Q: What is the target?

A: It is a protein annotated as polyketide cyclase / dehydrase and lipid transport, possibly a single domain of it.

Q: And the site?

A: It is mostly a surface of strands, mixing charged and aromatic side chains, with loop tryptophans alongside. All structures and binding outcomes here come from a prediction model, and none is measured.

Q: The target sequence is: MKDSRIDVVDETFVDAPPAVIRERVGDEAWAQQVWPHVRREVVRDRGVKGIRWAVTGQVSGEMEVWIEPWWDGAIVHHYLRGHRQPGAPRDVATRHTLRWKRAVHGLKDGLEGNSL

The starting binder, a nanobody, is: QVQLQESGGGLVQAGGSLRLSCAASGGDISDYNMAWFRQAPGKAREFAAGIYAEDGSTDYEDSVKGRFTISRDNAKNTMYLQMNSLKPEDTAVYYCAAKFGGWRIDLSDQSIYRYWGKGTQVTVSS

Predicted structure:
Amino acid sequence: MKDSRIDVVDETFVDAPPAVIRERVGDEAWAQQVWPHVRREVVRDRGVKGIRWAVTGQVSGEMEVWIEPWWDGAIVHHYLRGHRQPGAPRDVATRHTLRWKRAVHGLKDGLEGNSL
Amino acid sequence: QVQLQESGGGLVQAGGSLRLSCAASGGDISDYNMAWFRQAPGKAREFAAGIYAEDGSTDYEDSVKGRFTISRDNAKNTMYLQMNSLKPEDTAVYYCAAKFGGWRIDLSDQSIYRYWGKGTQVTVSS
Repeated sequence: MKDSRIDVVDETFVDAPPAVIRERVGDEAWAQQVWPHVRREVVRDRGVKGIRWAVTGQVSGEMEVWIEPWWDGAIVHHYLRGHRQPGAPRDVATRHTLRWKRAVHGLKDGLEGNSL
Repeated sequence: QVQLQESGGGLVQAGGSLRLSCAASGGDISDYNMAWFRQAPGKAREFAAGIYAEDGSTDYEDSVKGRFTISRDNAKNTMYLQMNSLKPEDTAVYYCAAKFGGWRIDLSDQSIYRYWGKGTQVTVSS
């Protein structure tokens, strides 16, 4: 069995318009802070609906953010699928998830006024 | 927000056919990965067939492959399951399910789906 399989799935509600969320996720400075452990190449951009990247680095595979309208805000879906590469931490999936959760909760808090 | 409603179930003799429908409202099914799951009495719910949002490619449980065909009609916002050569072991409640986005996610993983229908009974007599 391959120990290197990575399969991260997350959903977080953000009380903000999908277009505002898309703008923040598409900001390169923001993305570099969230995902410094991989290089990202856009393979599909669906505008306000979200983005899929090919990734290389500590993980080789595909990464996605999709923005599903939900009431007055959106459910932000995040996926990382692929393989942990040689030399990457064994807990790369956990580290990735923690970075993502901090980032999306920071986005949520700033956009929803739920700081603190 | 998305609501799913199955229809088309019923009683059929072994070797017969049925077509199930899953009508959606509150969202455009072209944005959702969708699947059919089934649950026989006293058994765990299991994957039958799935269809990806992005490219419409399909995946089937081995026991139904070649007999069942999943499809969708985006204009009617409806997914279908054509079931041919039905066997008594196909007897189950059939559920449709939907998940927004996700390239090449595991369609057979029932834990990923946010939206579920109430199910429709299919009974195959011998």

How do they meet?

A: With each chain numbered sequentially, the binder's Asp31 and Glu54 face the target's basic Arg44, Arg46, Lys49 and Arg52. The binder's Lys99 and Arg114 pair with target Glu11, and its Tyr32, Phe100 and Tyr115 gather around target Glu68.

Q: What does the binder mutation p.Tyr115Lys do in CDR3?

A: Predicted affinity decreases. Tyrosine hydrogen-bonds to target Glu68 and rests against both it and Trp70. Lysine keeps only the Trp70 contact, forming no salt bridge with Glu68 despite its complementary charge.

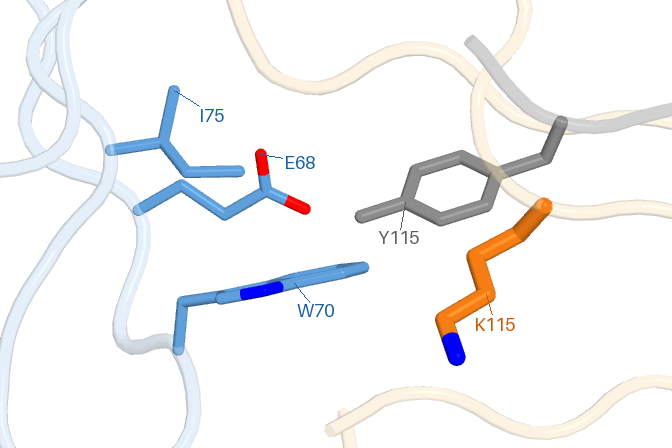
The p.Tyr115Lys mutation near target Glu68 and Trp70, with the old side chain gray, the new one orange and target residues blue. Only one of the repeated predictions is pictured each time, with dashes for its possible hydrogen bonds; the text follows the consensus of the predictions, so the two can differ.

Q: And p.Lys99Arg, also in CDR3?

A: This candidate underperforms the starting design in silico. Both side chains form a salt bridge with target Glu11, but arginine loses lysine's hydrogen bonds to His77 and Tyr79 and its packing against Tyr79. The broader tip may fit less well.

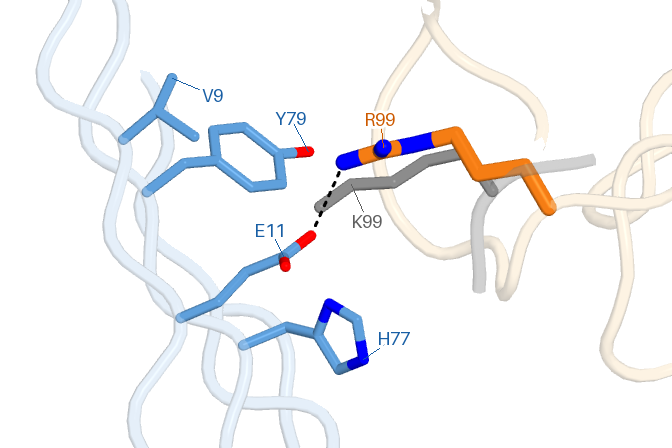
The p.Lys99Arg mutation with target Glu11, His77 and Tyr79.

Q: What about p.Arg114Leu, further along that loop?

A: It lowers predicted affinity. Arginine pairs with target Glu11 while lying against Trp70 and Ile75. Leucine, short and uncharged, loses the salt bridge and only grazes the other two. Binder Lys99 also loses its hydrogen bonds to target His77 and Tyr79.

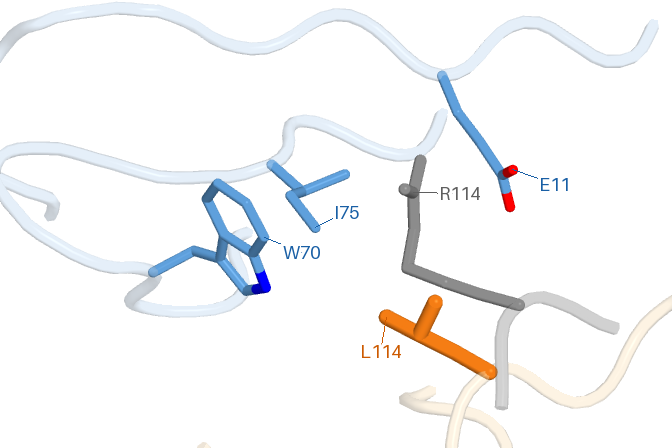
The p.Arg114Leu mutation with target Glu11, Trp70 and Ile75.

Q: And p.Arg114Lys?

A: Lysine underperforms in silico too. It retains contact with target Trp70, but not the Glu11 salt bridge or Ile75 packing, and binder Lys99 loses its bond to target His77. Arginine's reach and flat tip seem to matter beyond charge.

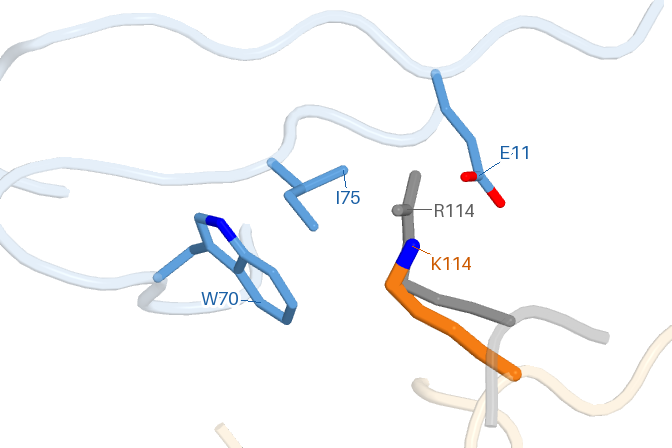
The p.Arg114Lys mutation with target Glu11, Trp70 and Ile75.

Q: How does p.Asp31Met fare in CDR1?

A: Predicted affinity falls. Methionine lies against target Arg46 and Lys49 but cannot reproduce aspartate's salt bridges with them. Binder Asp28 picks up a salt bridge to Lys49, apparently too little to compensate.

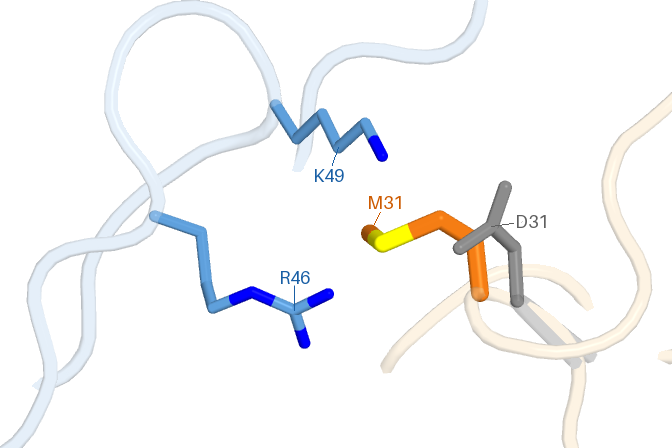
The p.Asp31Met mutation with target Arg46 and Lys49.

Q: What happens with p.Gly101Gln in CDR3?

A: It outperforms the starting design in silico and becomes the current lead. Glycine hardly reaches target Trp66 and Tyr79, whereas glutamine settles against Trp66, probably filling unused space.

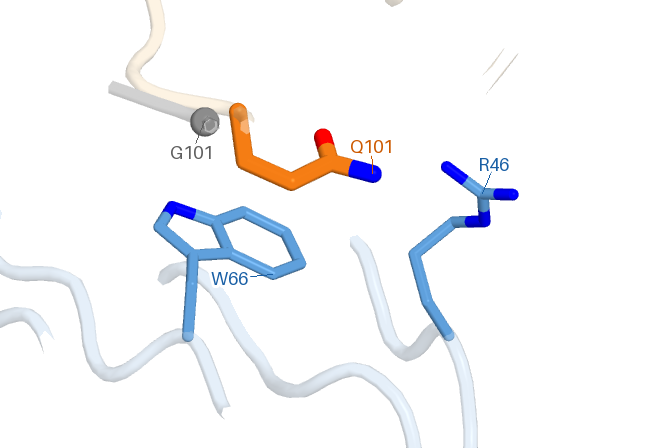
The p.Gly101Gln mutation with target Arg46 and Trp66.

Q: And adding p.Ile105Phe in the same loop?

A: Predicted affinity increases, so this candidate takes over as the current lead. Isoleucine contacts target Tyr79, and the broader phenylalanine ring spans both Tyr79 and Arg81. Binder Gln101 also gains a hydrogen bond to target Arg46, while binder Trp103 loses one to target Glu62, so the benefit may extend beyond the ring.

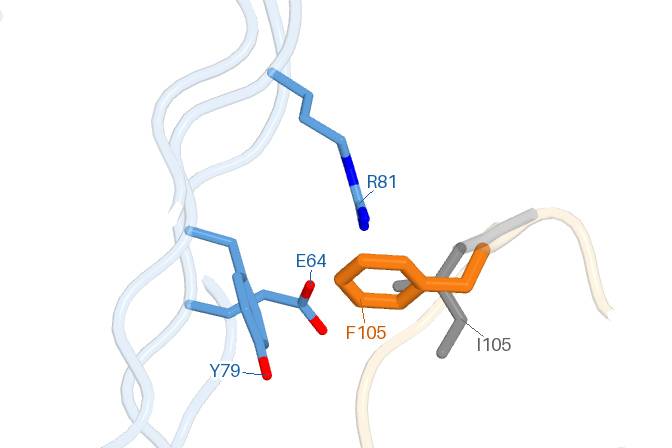
The p.Ile105Phe mutation with target Tyr79 and Arg81.

Q: What does p.Tyr32Ser do in CDR1?

A: Predicted affinity decreases sharply. Tyrosine hydrogen-bonds to target Glu68, and serine's hydroxyl is probably too close to the backbone to substitute. No reliable bound arrangement emerges, so the new contacts are unknown.

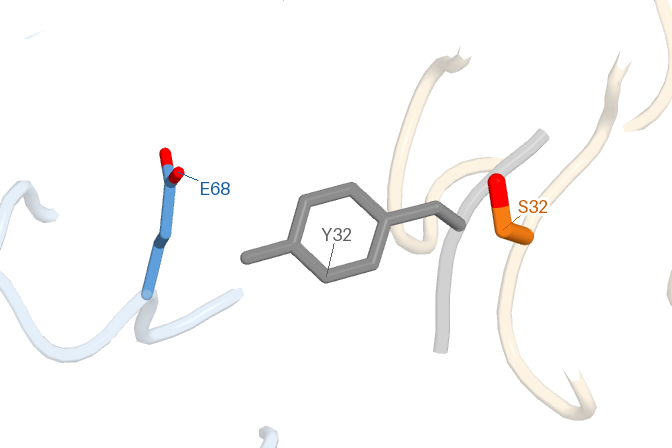
The p.Tyr32Ser mutation with target Glu68.

Q: How about p.Phe105Trp?

A: Against the current lead, it underperforms in silico. Tryptophan keeps target Tyr79 but trades Arg81 for Val9. Hydrogen bonds from binder Lys99 to target Tyr79 and from binder Trp103 to target Glu64 disappear, suggesting that the larger ring disturbs the loop.

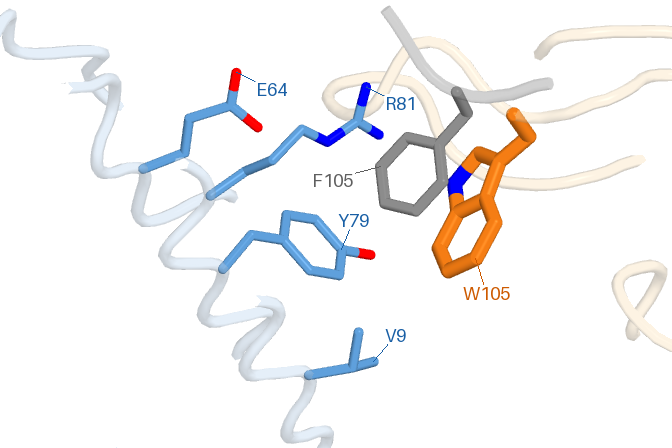
The p.Phe105Trp mutation with target Val9, Tyr79 and Arg81.

Q: And next door, p.Arg104Tyr?

A: The result is a decrease in predicted affinity. Arginine only brushes target Glu62 and Arg81, while tyrosine rests against Glu62. These contacts do not explain the loss.

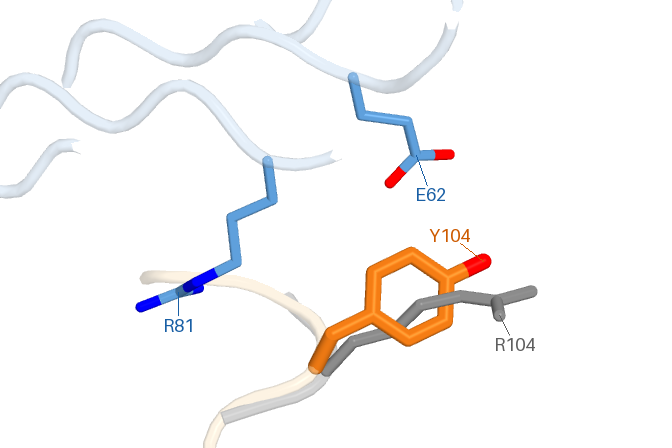
The p.Arg104Tyr mutation with target Glu62 and Arg81.

Q: What comes of p.Phe105Asp?

A: It underperforms the current lead in silico. Aspartate forms a salt bridge with target Arg81, and binder Arg104 gains one with target Glu62. However, the ring's packing is gone, as are the links from binder Lys99 to target Glu11 and binder Gln101 to target Arg46. The new charge pairs apparently cannot repay those losses.

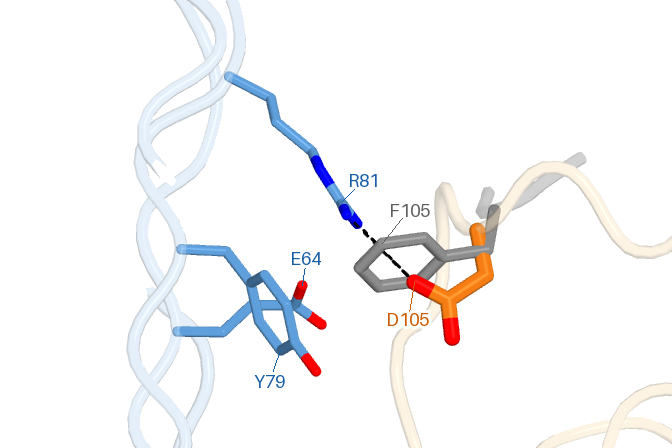
The p.Phe105Asp mutation with target Tyr79 and Arg81.

Q: What about p.Phe100Asn in CDR3?

A: Predicted affinity drops steeply. Phenylalanine nestles among target Trp66, Ile67, Glu68 and His77, a space that small, polar asparagine is unlikely to fill. The modelled complex becomes too uncertain to assign new contacts.

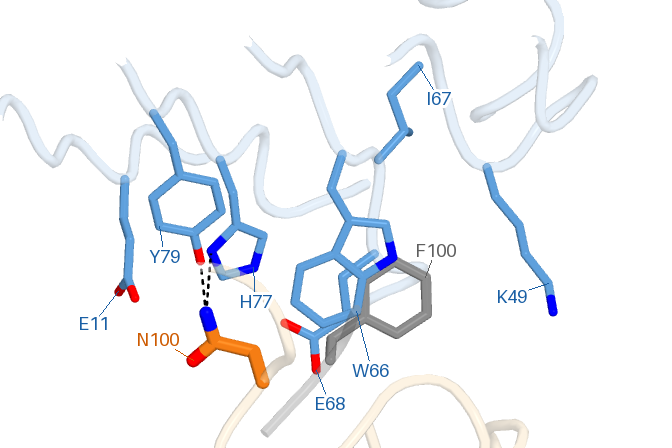
The p.Phe100Asn mutation with target Trp66, Ile67, Glu68 and His77.

Q: And p.Trp103Arg, in that same loop?

A: This candidate outperforms the current lead in silico and replaces it. Tryptophan lies against target Arg52, with backbone hydrogen bonds to Glu64 and Arg81. Arginine keeps the Glu64 bond, stretches along Val9, Tyr79 and Arg81, and forms a salt bridge with Asp7. Those gains seem to outweigh the like charge of Arg81 nearby and the loss of binder Lys99's hydrogen bond to target Tyr79.

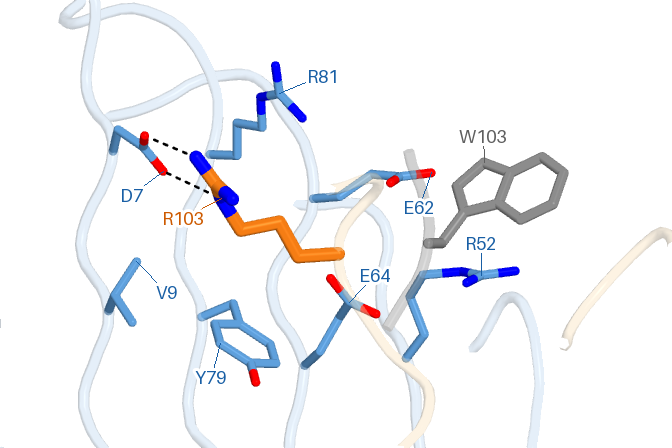
The p.Trp103Arg mutation with target Asp7, Val9, Arg52, Glu64, Tyr79 and Arg81.

Q: How does p.Tyr115Asn compare?

A: Predicted affinity goes down. In the current lead, tyrosine hydrogen-bonds to target Glu68 and Trp70 and leans on Glu68. Asparagine is polar but probably too short, scarcely contacting either, although binder Arg114 now rests against Trp70.

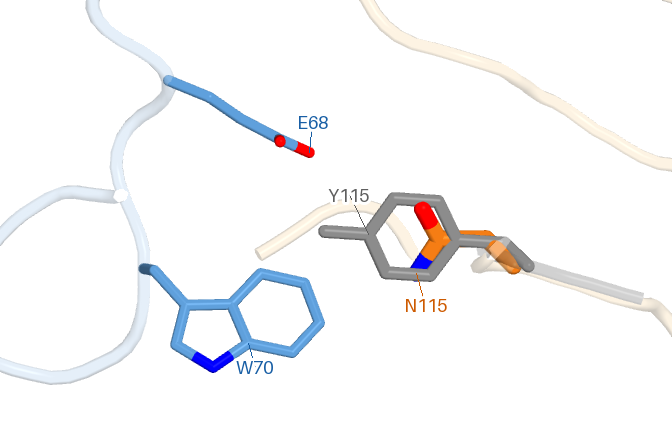
The p.Tyr115Asn mutation with target Glu68 and Trp70.

Q: And p.Arg103Lys?

A: In silico, it underperforms the current lead. Lysine merely skims target Arg52 and Glu64, losing arginine's Asp7 salt bridge, Glu64 backbone bond and packing along Val9, Tyr79 and Arg81. Binder Gln101 also stops packing against target Arg46. Again, positive charge alone seems insufficient.

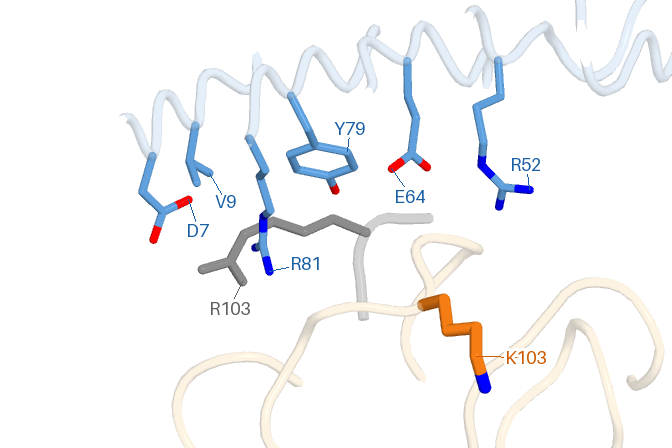
The p.Arg103Lys mutation with target Asp7, Arg52, Glu64 and Arg81.

Q: Which candidate is best overall?

A: The one carrying p.Gly101Gln + p.Trp103Arg + p.Ile105Phe. It far outperforms the starting design in silico, with a confidently predicted interface.

Its sequence is: QVQLQESGGGLVQAGGSLRLSCAASGGDISDYNMAWFRQAPGKAREFAAGIYAEDGSTDYEDSVKGRFTISRDNAKNTMYLQMNSLKPEDTAVYYCAAKFQGRRFDLSDQSIYRYWGKGTQVTVSS

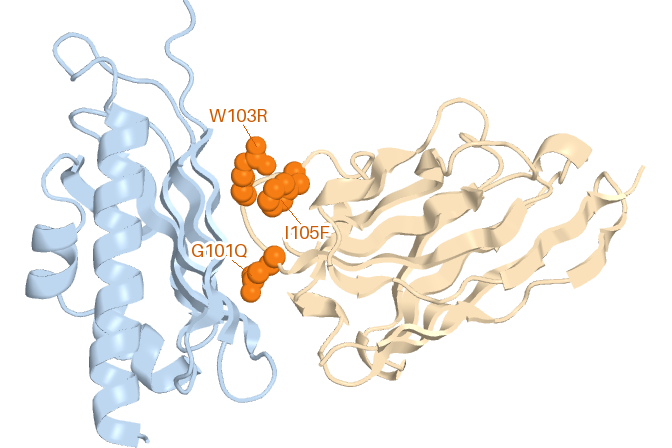
The final complex, with the target pale blue, the binder pale orange and the side chains of p.Gly101Gln + p.Trp103Arg + p.Ile105Phe as orange spheres.

Q: What does this target want from a binder?

A: The predictions favor aromatic side chains around target Trp66 and Glu68. Binder Phe100 and Tyr32 suffer most from replacement, and Tyr115 also supplies a ring and a hydrogen bond.

They favor charges with the right reach: binder Asp31 for target Arg46 and Lys49, binder Lys99 and Arg114 for target Glu11, and binder Arg103 for target Asp7. Binder Gln101 suits the space by target Trp66 and Arg46, binder Phe105 suits target Tyr79, and arginine is preferred to tyrosine at binder position 104.

They disfavor swapping lysine and arginine at the positions tested, replacing the key rings with small polar groups, and putting tryptophan or aspartate at binder position 105, where new contacts come at the expense of existing ones.